# Substitutions in a nanobody against a PVC group acylphosphatase

Target, acylphosphatase from the PVC group: MPLVRRRYFFSGHVQGVGFRATCRHLAGGYQVLGHVRNLSDGRVELLAEGSSAEIDRLIEAIKSEMGHYIRETTVHDEPCGEPALTSFAIRL

Starting nanobody, numbered sequentially: QVQLQESGGGLVQAGGSLRLSCAASGRSISEFIMGWYRQAPGKERELVATILRDGSTNYADSVRGRFTIARDNAKNTVYLQMNSLNPEDTAVYYCNAFKFDFLSGRDEDYWGQGTQVTVSS

The two are predicted to dock like this:
Amino acid sequence: MPLVRRRYFFSGHVQGVGFRATCRHLAGGYQVLGHVRNLSDGRVELLAEGSSAEIDRLIEAIKSEMGHYIRETTVHDEPCGEPALTSFAIRL
Amino acid sequence: QVQLQESGGGLVQAGGSLRLSCAASGRSISEFIMGWYRQAPGKERELVATILRDGSTNYADSVRGRFTIARDNAKNTVYLQMNSLNPEDTAVYYCNAFKFDFLSGRDEDYWGQGTQVTVSS
């Protein structure tokens, strides 16, 4: 399966509720690389690289666990590989 | 505080089955994302299965279709049913409970001591 890179933005009451920690914990269960970070506008950014099926499973797990905090999710496709990713981490 | 105690490991022939148990004390497992991890000699610990608070499950690709995670809130215990075992499943298996503690702003991340599973050919 080809790798894709997607950038998700979550809005709502997504900061200060353990969203990033939960995303990092769940990401360890999928073959997905990337990061999660708080944005200054109050959103959370999640960058994910992996097969589309693995990314979808991760996003579904996040929404199952934290969906009551999320008002809106947007997503953008990006080219893979630049910069290269080696883990899934919380970024500042 | 949560204490997690795994049991049910042992020696089993390839093709066989085992059921692991993770008994929790101190707090209800319903509060946590529960998971099973394993670590083979010389390898990093890897996720095997998770069960979310809403009951949704996920599995590592290497065990999908062979292993089943289940939760019994009344017994405060999480299980891992392992079928069609092969030698590559040989590892120490660890139970994990994860929750973000809203009041303290910190992760709660509890681990058991592990139970050995050895699969012989």

All structures and binding outcomes here were computed, and none was measured.

## Asparagine in place of Ile33, glycine in place of Asp54, tyrosine in place of Phe98

In the starting nanobody, the first reference, Ile33 of CDR1 packed against the target's His25, Leu26 and Glu65. Asp54 of CDR2 hydrogen-bonded to target Ser64, and Phe98 of CDR3 lay on target Ala21, Thr22 and His25. The substitutions were predicted to impair binding severely, and the mutant could not be placed reliably. Added polarity at two packing positions may have been costly, as may the missing side chain at 54.

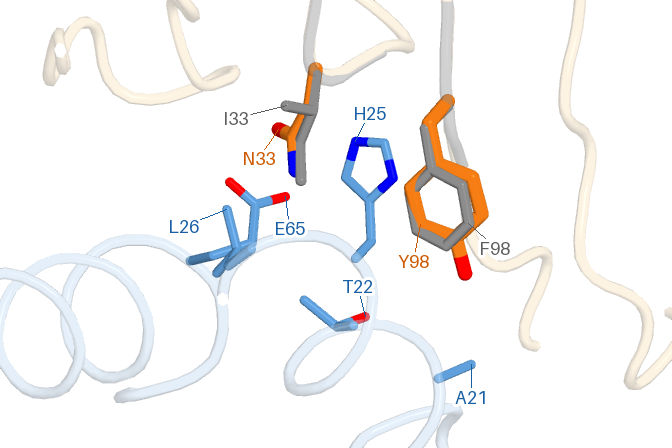
Tyr98 and Asn33 laid onto the reference pose near target Ala21, His25 and Leu26, with old side chains gray, new ones orange and target residues blue. Each close-up shows one of several predicted models, with close polar atoms joined by dashes; only those that persist from model to model count as bonds in the text.

## Glutamate in place of Asp54, serine in place of Phe98, tryptophan in place of Asp107

Asp54 bonded to the target's Ser64, Phe98 covered its Ala21, Thr22 and His25, and Asp107 in CDR3 formed a salt bridge with its Arg24. Affinity was expected to fall. No dependable pose emerged, perhaps because serine could replace little of the ring's packing surface.

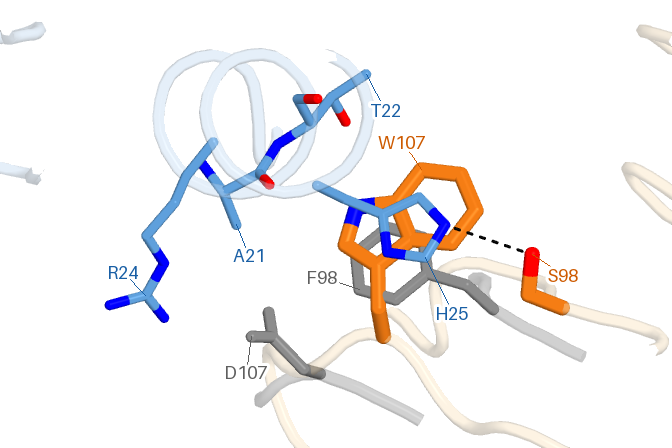
Trp107 and Ser98 with target Ala21, Thr22, Arg24 and His25.

## Lysine in place of Arg53, tyrosine in place of Phe98, tryptophan in place of Phe100

Arg53 in CDR2 packed and formed a salt bridge with target Glu65. Phe98 and Phe100 together covered the target's Val17, Gly18, Ala21, Thr22 and His25. Although conservative, these substitutions were predicted to impair binding, and left the pose uncertain. Charge and aromaticity were preserved, so side-chain shape may have mattered.

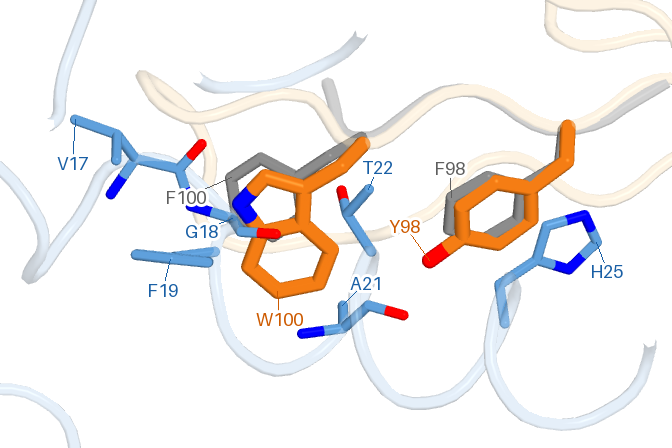
Trp100 and Tyr98 overlaid on the reference pose beside target Val17, Gly18, Ala21 and His25.

## Serine in place of Asp54, leucine in place of Phe102

Asp54 hydrogen-bonded to target Ser64, while Phe102 in CDR3 rested on target Val17. This pair was predicted to improve binding greatly, and the mutant became the reference.

Ser54 and Leu102 kept those contacts, and the nanobody's Ser56 added a second hydrogen bond to target Ser64. Serine plausibly supplied the bond without bringing negative charge toward the target's Glu60 and Glu65. Leucine may also have fitted the valine better, and the two effects were not separated.

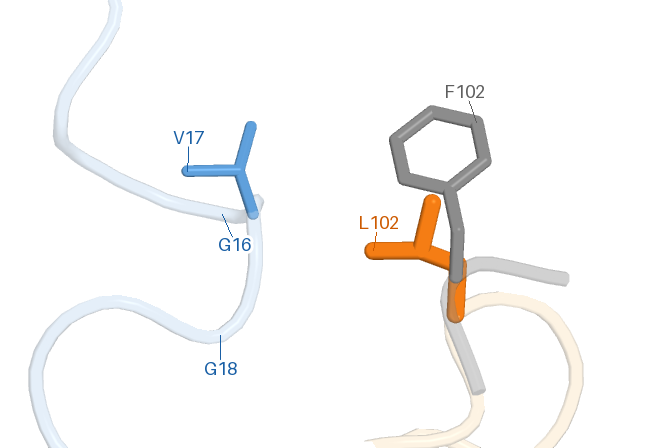
Leu102 beside target Gly16, Val17 and Gly18.

## Valine in place of Ile33, methionine in place of Leu52, leucine in place of Phe100

In the new reference, Ile33 touched target His25 and Glu65, Leu52 of CDR2 touched target Ala61 and Glu65, and Phe100 covered target Val17, Gly18 and Ala21. A large loss of affinity was expected, and no reliable complex was obtained. All three positions stayed nonpolar, suggesting that hydrophobicity alone was insufficient.

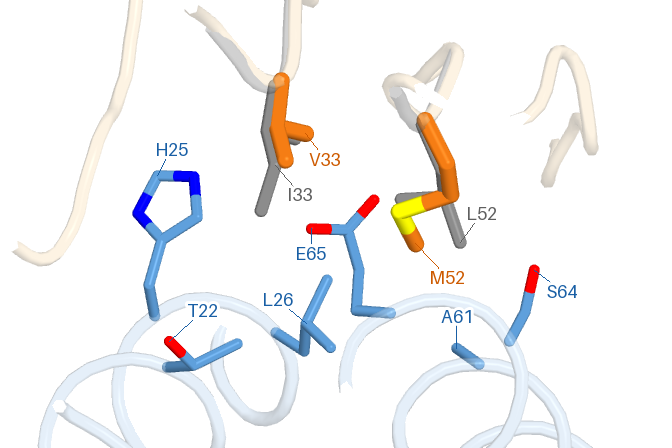
Met52 and Val33 superimposed on the reference pose near target His25, Leu26, Ala61 and Glu65.

## Glutamate in place of Arg53, glycine in place of Ser54, alanine in place of Ser56

Arg53 held target Glu65 through a salt bridge and a backbone hydrogen bond, and both serines bonded to target Ser64. These CDR2 substitutions were predicted to impair binding sharply, leaving no trustworthy pose. Charge reversal probably introduced repulsion with that glutamate, while both serine hydroxyls were lost.

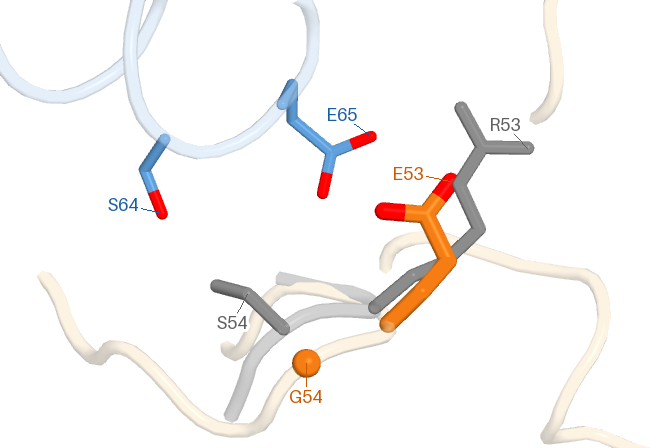
Glu53 and Gly54 laid onto the reference pose by target Ser64 and Glu65.

## Threonine in place of Ile33, asparagine in place of Ser54, histidine in place of Asn58

Ile33 packed against target His25 and Glu65, and Ser54 bonded to target Ser64. Asn58 in CDR2 both packed and hydrogen-bonded with target Tyr30. Expected affinity dropped steeply, and the mutant's placement was unresolved. Threonine offered less nonpolar surface, and the larger polar residues may have missed their partners.

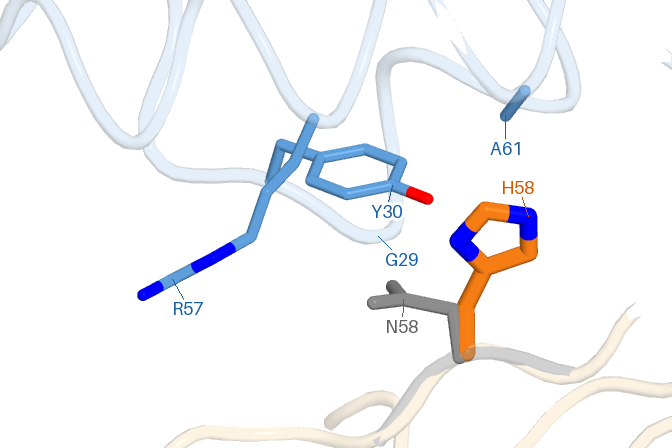
His58 with target Gly29, Tyr30, Arg57 and Ala61.

## Asparagine in place of Phe98, leucine in place of Phe100

Phe98 lay against the target's Ala21, Thr22 and His25, and Phe100 against its Val17, Gly18 and Ala21. Replacing both was predicted to impair binding heavily, and yielded no credible pose. Glycine and alanine leave a shallow surface close to the backbone, which flat rings probably covered better.

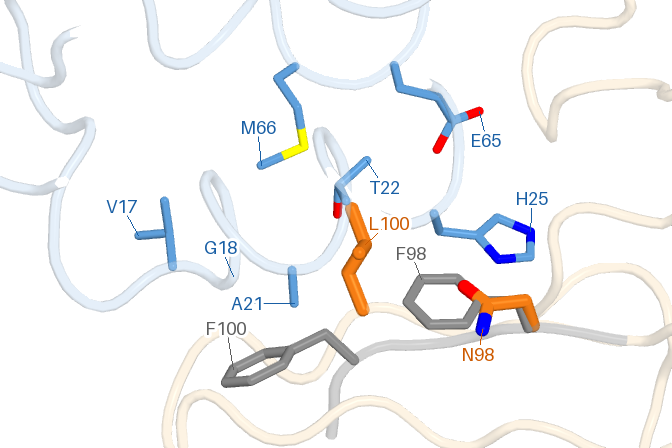
Leu100 and Asn98 overlaid on the reference pose near target Val17, Gly18, Ala21, Thr22 and His25.

## Arginine in place of Ser56, alanine in place of Asp107, leucine in place of Asp109

Ser56 bonded to target Ser64, Asp107 paired with target Arg24, and Asp109 in CDR3 had no consistent partner. The substitutions were expected to enhance affinity and were carried into the reference.

Arg56 packed against the target's Glu60 and Ala61, while Ala107 and Leu109 only grazed its Ala21 and His25, respectively. The nanobody's Asn58 switched its hydrogen bond from target Tyr30 to the backbone of target Gly29, and framework Asp61 lost a salt bridge with target Arg57. Adding a positive charge and removing two negative ones may have suited the target's nearby glutamates enough to outweigh the lost bonds.

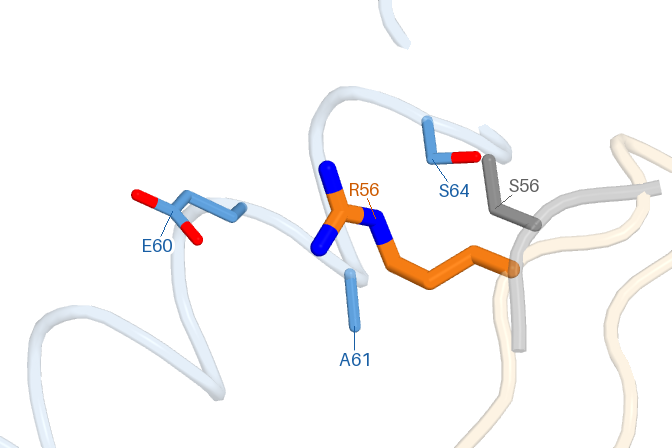
Arg56 beside target Glu60, Ala61 and Ser64.

## Serine in place of Asn58, tyrosine in place of Leu102

Asn58 bonded to the target's Gly29 backbone and leaned on its Tyr30, and Leu102 touched its Val17. Binding was predicted to be much impaired, with no well-defined pose. Serine may have been too short to reach the backbone, and tyrosine brought bulk and a hydroxyl to a nonpolar contact.

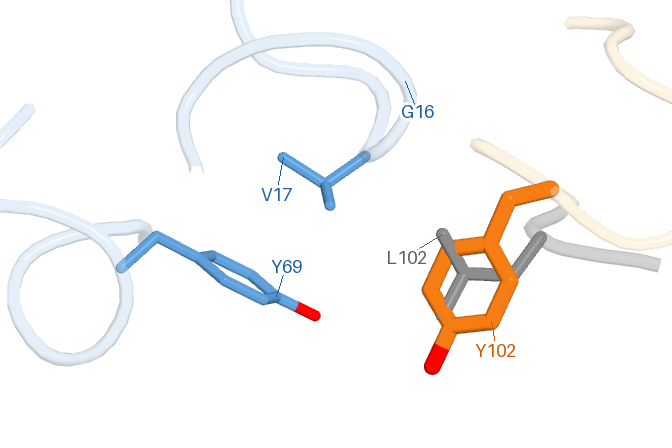
Tyr102 with target Gly16, Val17 and Tyr69.

## Valine in place of Ile29, isoleucine in place of Lys99

Neither Ile29 in CDR1 nor Lys99 in CDR3 touched the target consistently. The pair was predicted to improve binding, and this mutant took over as the reference.

The new residues made no lasting contact either. The nanobody's Leu52 gained packing against target Leu26, while framework Leu47 lost it with target Gly29. The contacts did not explain the gain, though isoleucine might have steadied the loop between Phe98 and Phe100.

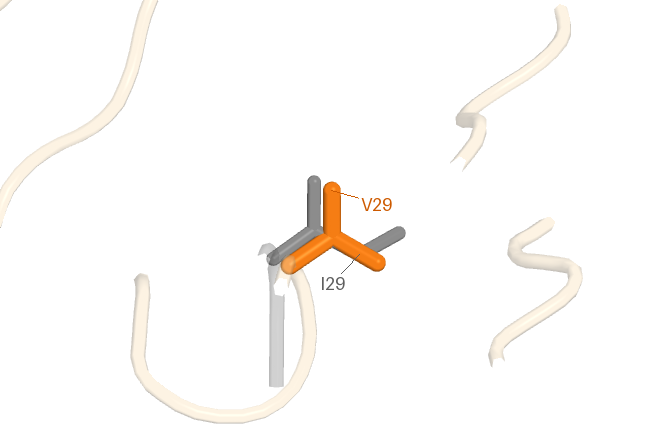
Val29, with no target residue near enough to draw.

## Alanine in place of Ile33, histidine in place of Asn96

Ile33 packed against target His25 and Glu65, whereas Asn96 in CDR3 merely brushed that histidine. The substitutions were expected to reduce affinity.

Ala33 and His96 each made only glancing contact with target His25, and the nanobody's Phe98 no longer packed against target Ala21. Alanine probably left a gap that the histidine did not fill.

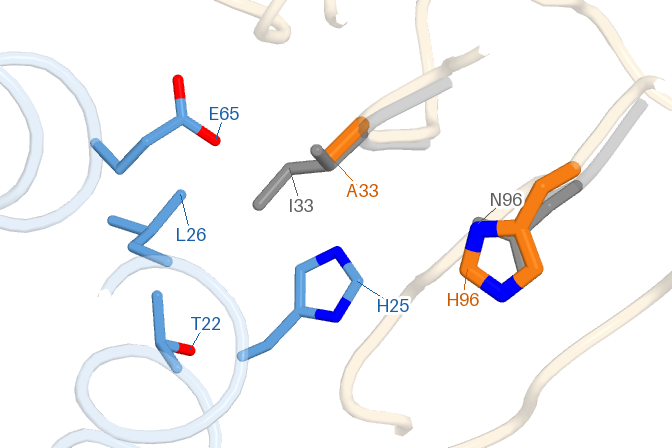
Ala33 and His96 with target Thr22, His25, Leu26 and Glu65.

## Isoleucine in place of Leu52, tryptophan in place of Arg53

Leu52 sat against the target's Leu26, Ala61 and Glu65, and Arg53 engaged that glutamate by packing, a salt bridge and a backbone hydrogen bond. A severe impairment of binding was predicted, and the model found no convincing placement. Tryptophan could not form the salt bridge, and isoleucine's branch near the backbone may have disturbed the packing.

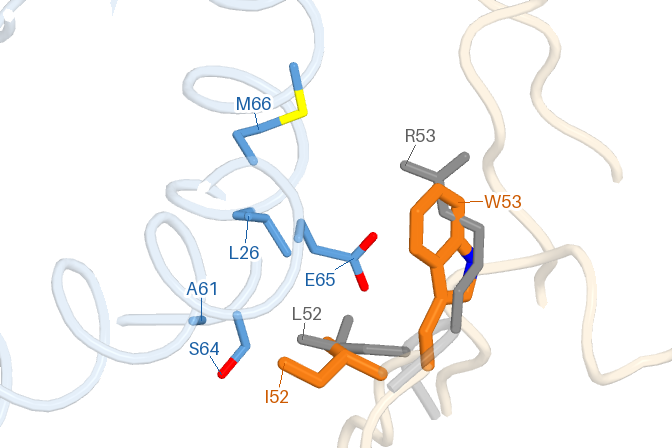
Ile52 and Trp53 near target Leu26, Ala61, Ser64 and Glu65.

## Proline in place of Leu52, leucine in place of Phe98, leucine in place of Phe100

Leu52 touched target Leu26, Ala61 and Glu65, and the two phenylalanines spanned the target's surface from Val17 to His25. The combination was expected to reduce affinity greatly, and its pose remained doubtful. Proline may have distorted CDR2 while CDR3 lost both packing rings.

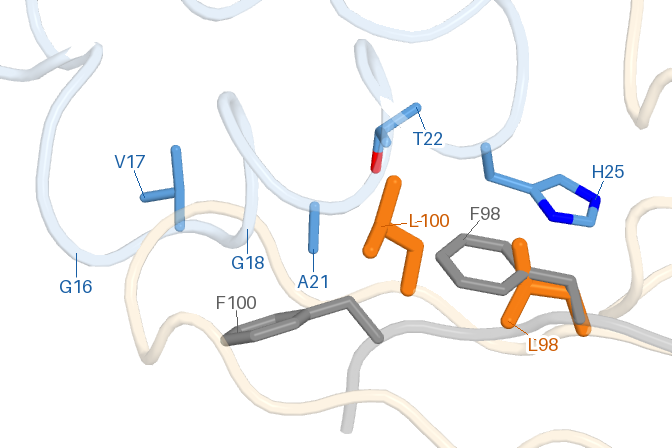
Leu100 and Leu98 superimposed on the reference pose by target Val17, Gly18, Ala21 and His25.

## Glycine in place of Arg56, proline in place of Leu102

In this reference, Arg56 formed a salt bridge with target Glu60 and packed against target Ala61, while Leu102 lay on target Val17. The substitutions were predicted to impair binding substantially.

Neither new residue kept a steady contact, and packing against target Leu26 passed from the nanobody's Leu52 to Ile33. Losing a hold in each of two loops was the likely cause.

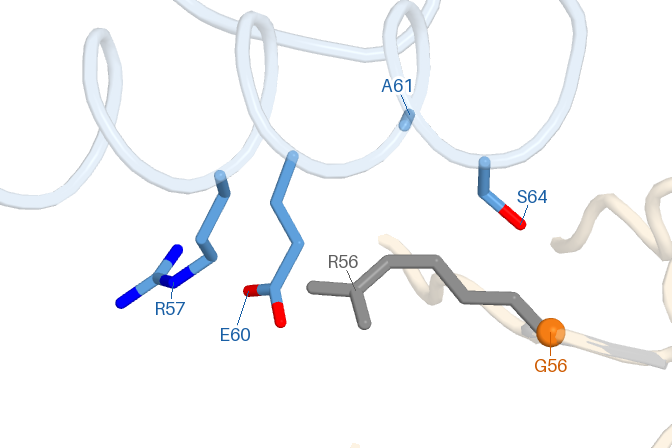
Gly56 with target Arg57, Glu60, Ala61 and Ser64.

## Phenylalanine in place of Leu52, isoleucine in place of Arg53, tyrosine in place of Phe98

Leu52 contacted target Leu26, Ala61 and Glu65, Arg53 paired with that glutamate, and Phe98 covered target Ala21, Thr22 and His25. Affinity was expected to decline.

Phe52 packed against target Ala61 and Ser64. Ile53 kept the backbone bond and packing with target Glu65, but no salt bridge. Tyr98 still packed against the target's Thr22 and His25, and hydrogen-bonded to its Thr22 side chain and Ala21 and Thr22 backbone. The nanobody's Leu47 and Asn58 gained contacts around target Tyr30, but Ile33, Ser54 and Arg56 each lost one elsewhere. The new bonds apparently failed to offset the lost salt bridge and shifted packing.

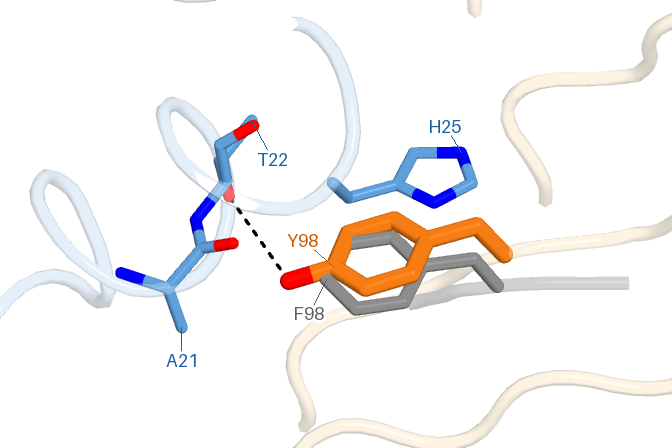
Tyr98 against target Ala21, Thr22 and His25.

## Leucine in place of Phe100, glycine in place of Leu102, valine in place of Leu109

Phe100 covered target Val17, Gly18 and Ala21, Leu102 shared that valine, and Leu109 skimmed target His25. The mutant was predicted to bind far more weakly and could not be positioned with confidence. Shrinking both residues around the valine probably removed too much packing.

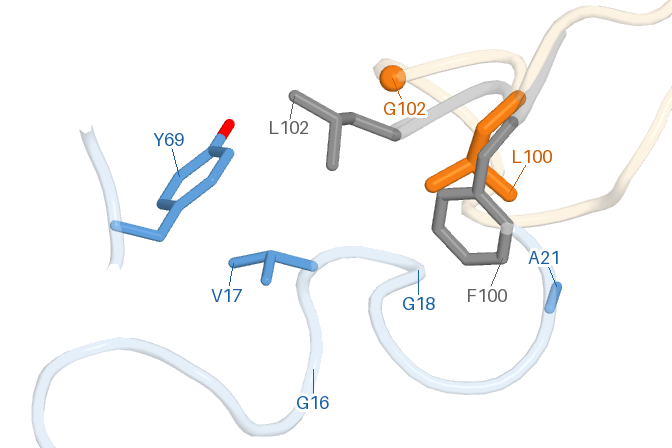
Leu100 and Gly102 near target Gly16, Val17, Gly18 and Ala21.

## The resulting design

The best design was the reference carrying Val29, Ser54, Arg56, Ile99, Leu102, Ala107 and Leu109. It was predicted to bind far better than the starting nanobody, with a confidently modelled interface.

Final sequence: QVQLQESGGGLVQAGGSLRLSCAASGRSVSEFIMGWYRQAPGKERELVATILRSGRTNYADSVRGRFTIARDNAKNTVYLQMNSLNPEDTAVYYCNAFIFDLLSGRAELYWGQGTQVTVSS

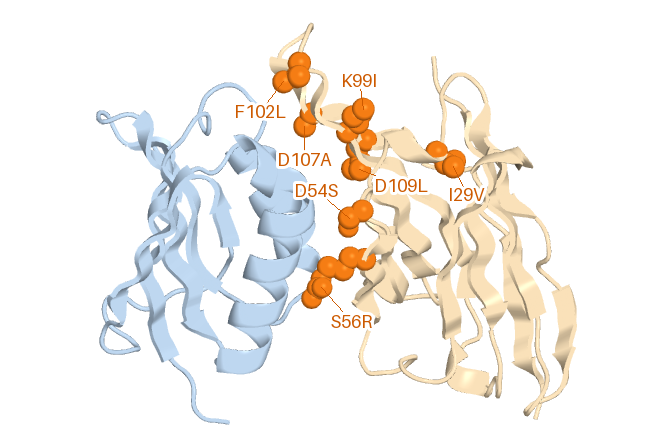
The final complex, with the target pale blue, the nanobody pale orange and substituted side chains as orange spheres.

## What the target wanted from a binder

Substitutions always came in groups, so preferences at single positions remained inferences.

On the target's surface from Val17 to His25, the predictions favored phenylalanine at nanobody positions 98 and 100, with leucine at 102. They favored aliphatic packing nearby, with Ile33 against target His25 and Glu65, and Leu52 among target Leu26, Ala61 and Glu65.

For the target's acidic helix, they favored positive charge and a small hydroxyl in CDR2: Arg53 for target Glu65, Arg56 for target Glu60 and Ser54 for target Ser64. Alongside these, Asn58 bonded to the target's Arg57 and Gly29 backbone and packed against its Tyr30. The salt bridge to target Arg24 appeared dispensable, and framework Arg64 remained close to the like-charged target Arg57.

The predictions argued against smaller or polar residues at nanobody position 33, acidic or uncharged ones at 53, and glycine or proline at contacting positions. Even conservative replacements warranted caution, since every mutant that altered Ile33, Leu52, Arg53, Asn58, Phe98 or Phe100 was predicted to bind worse than its reference.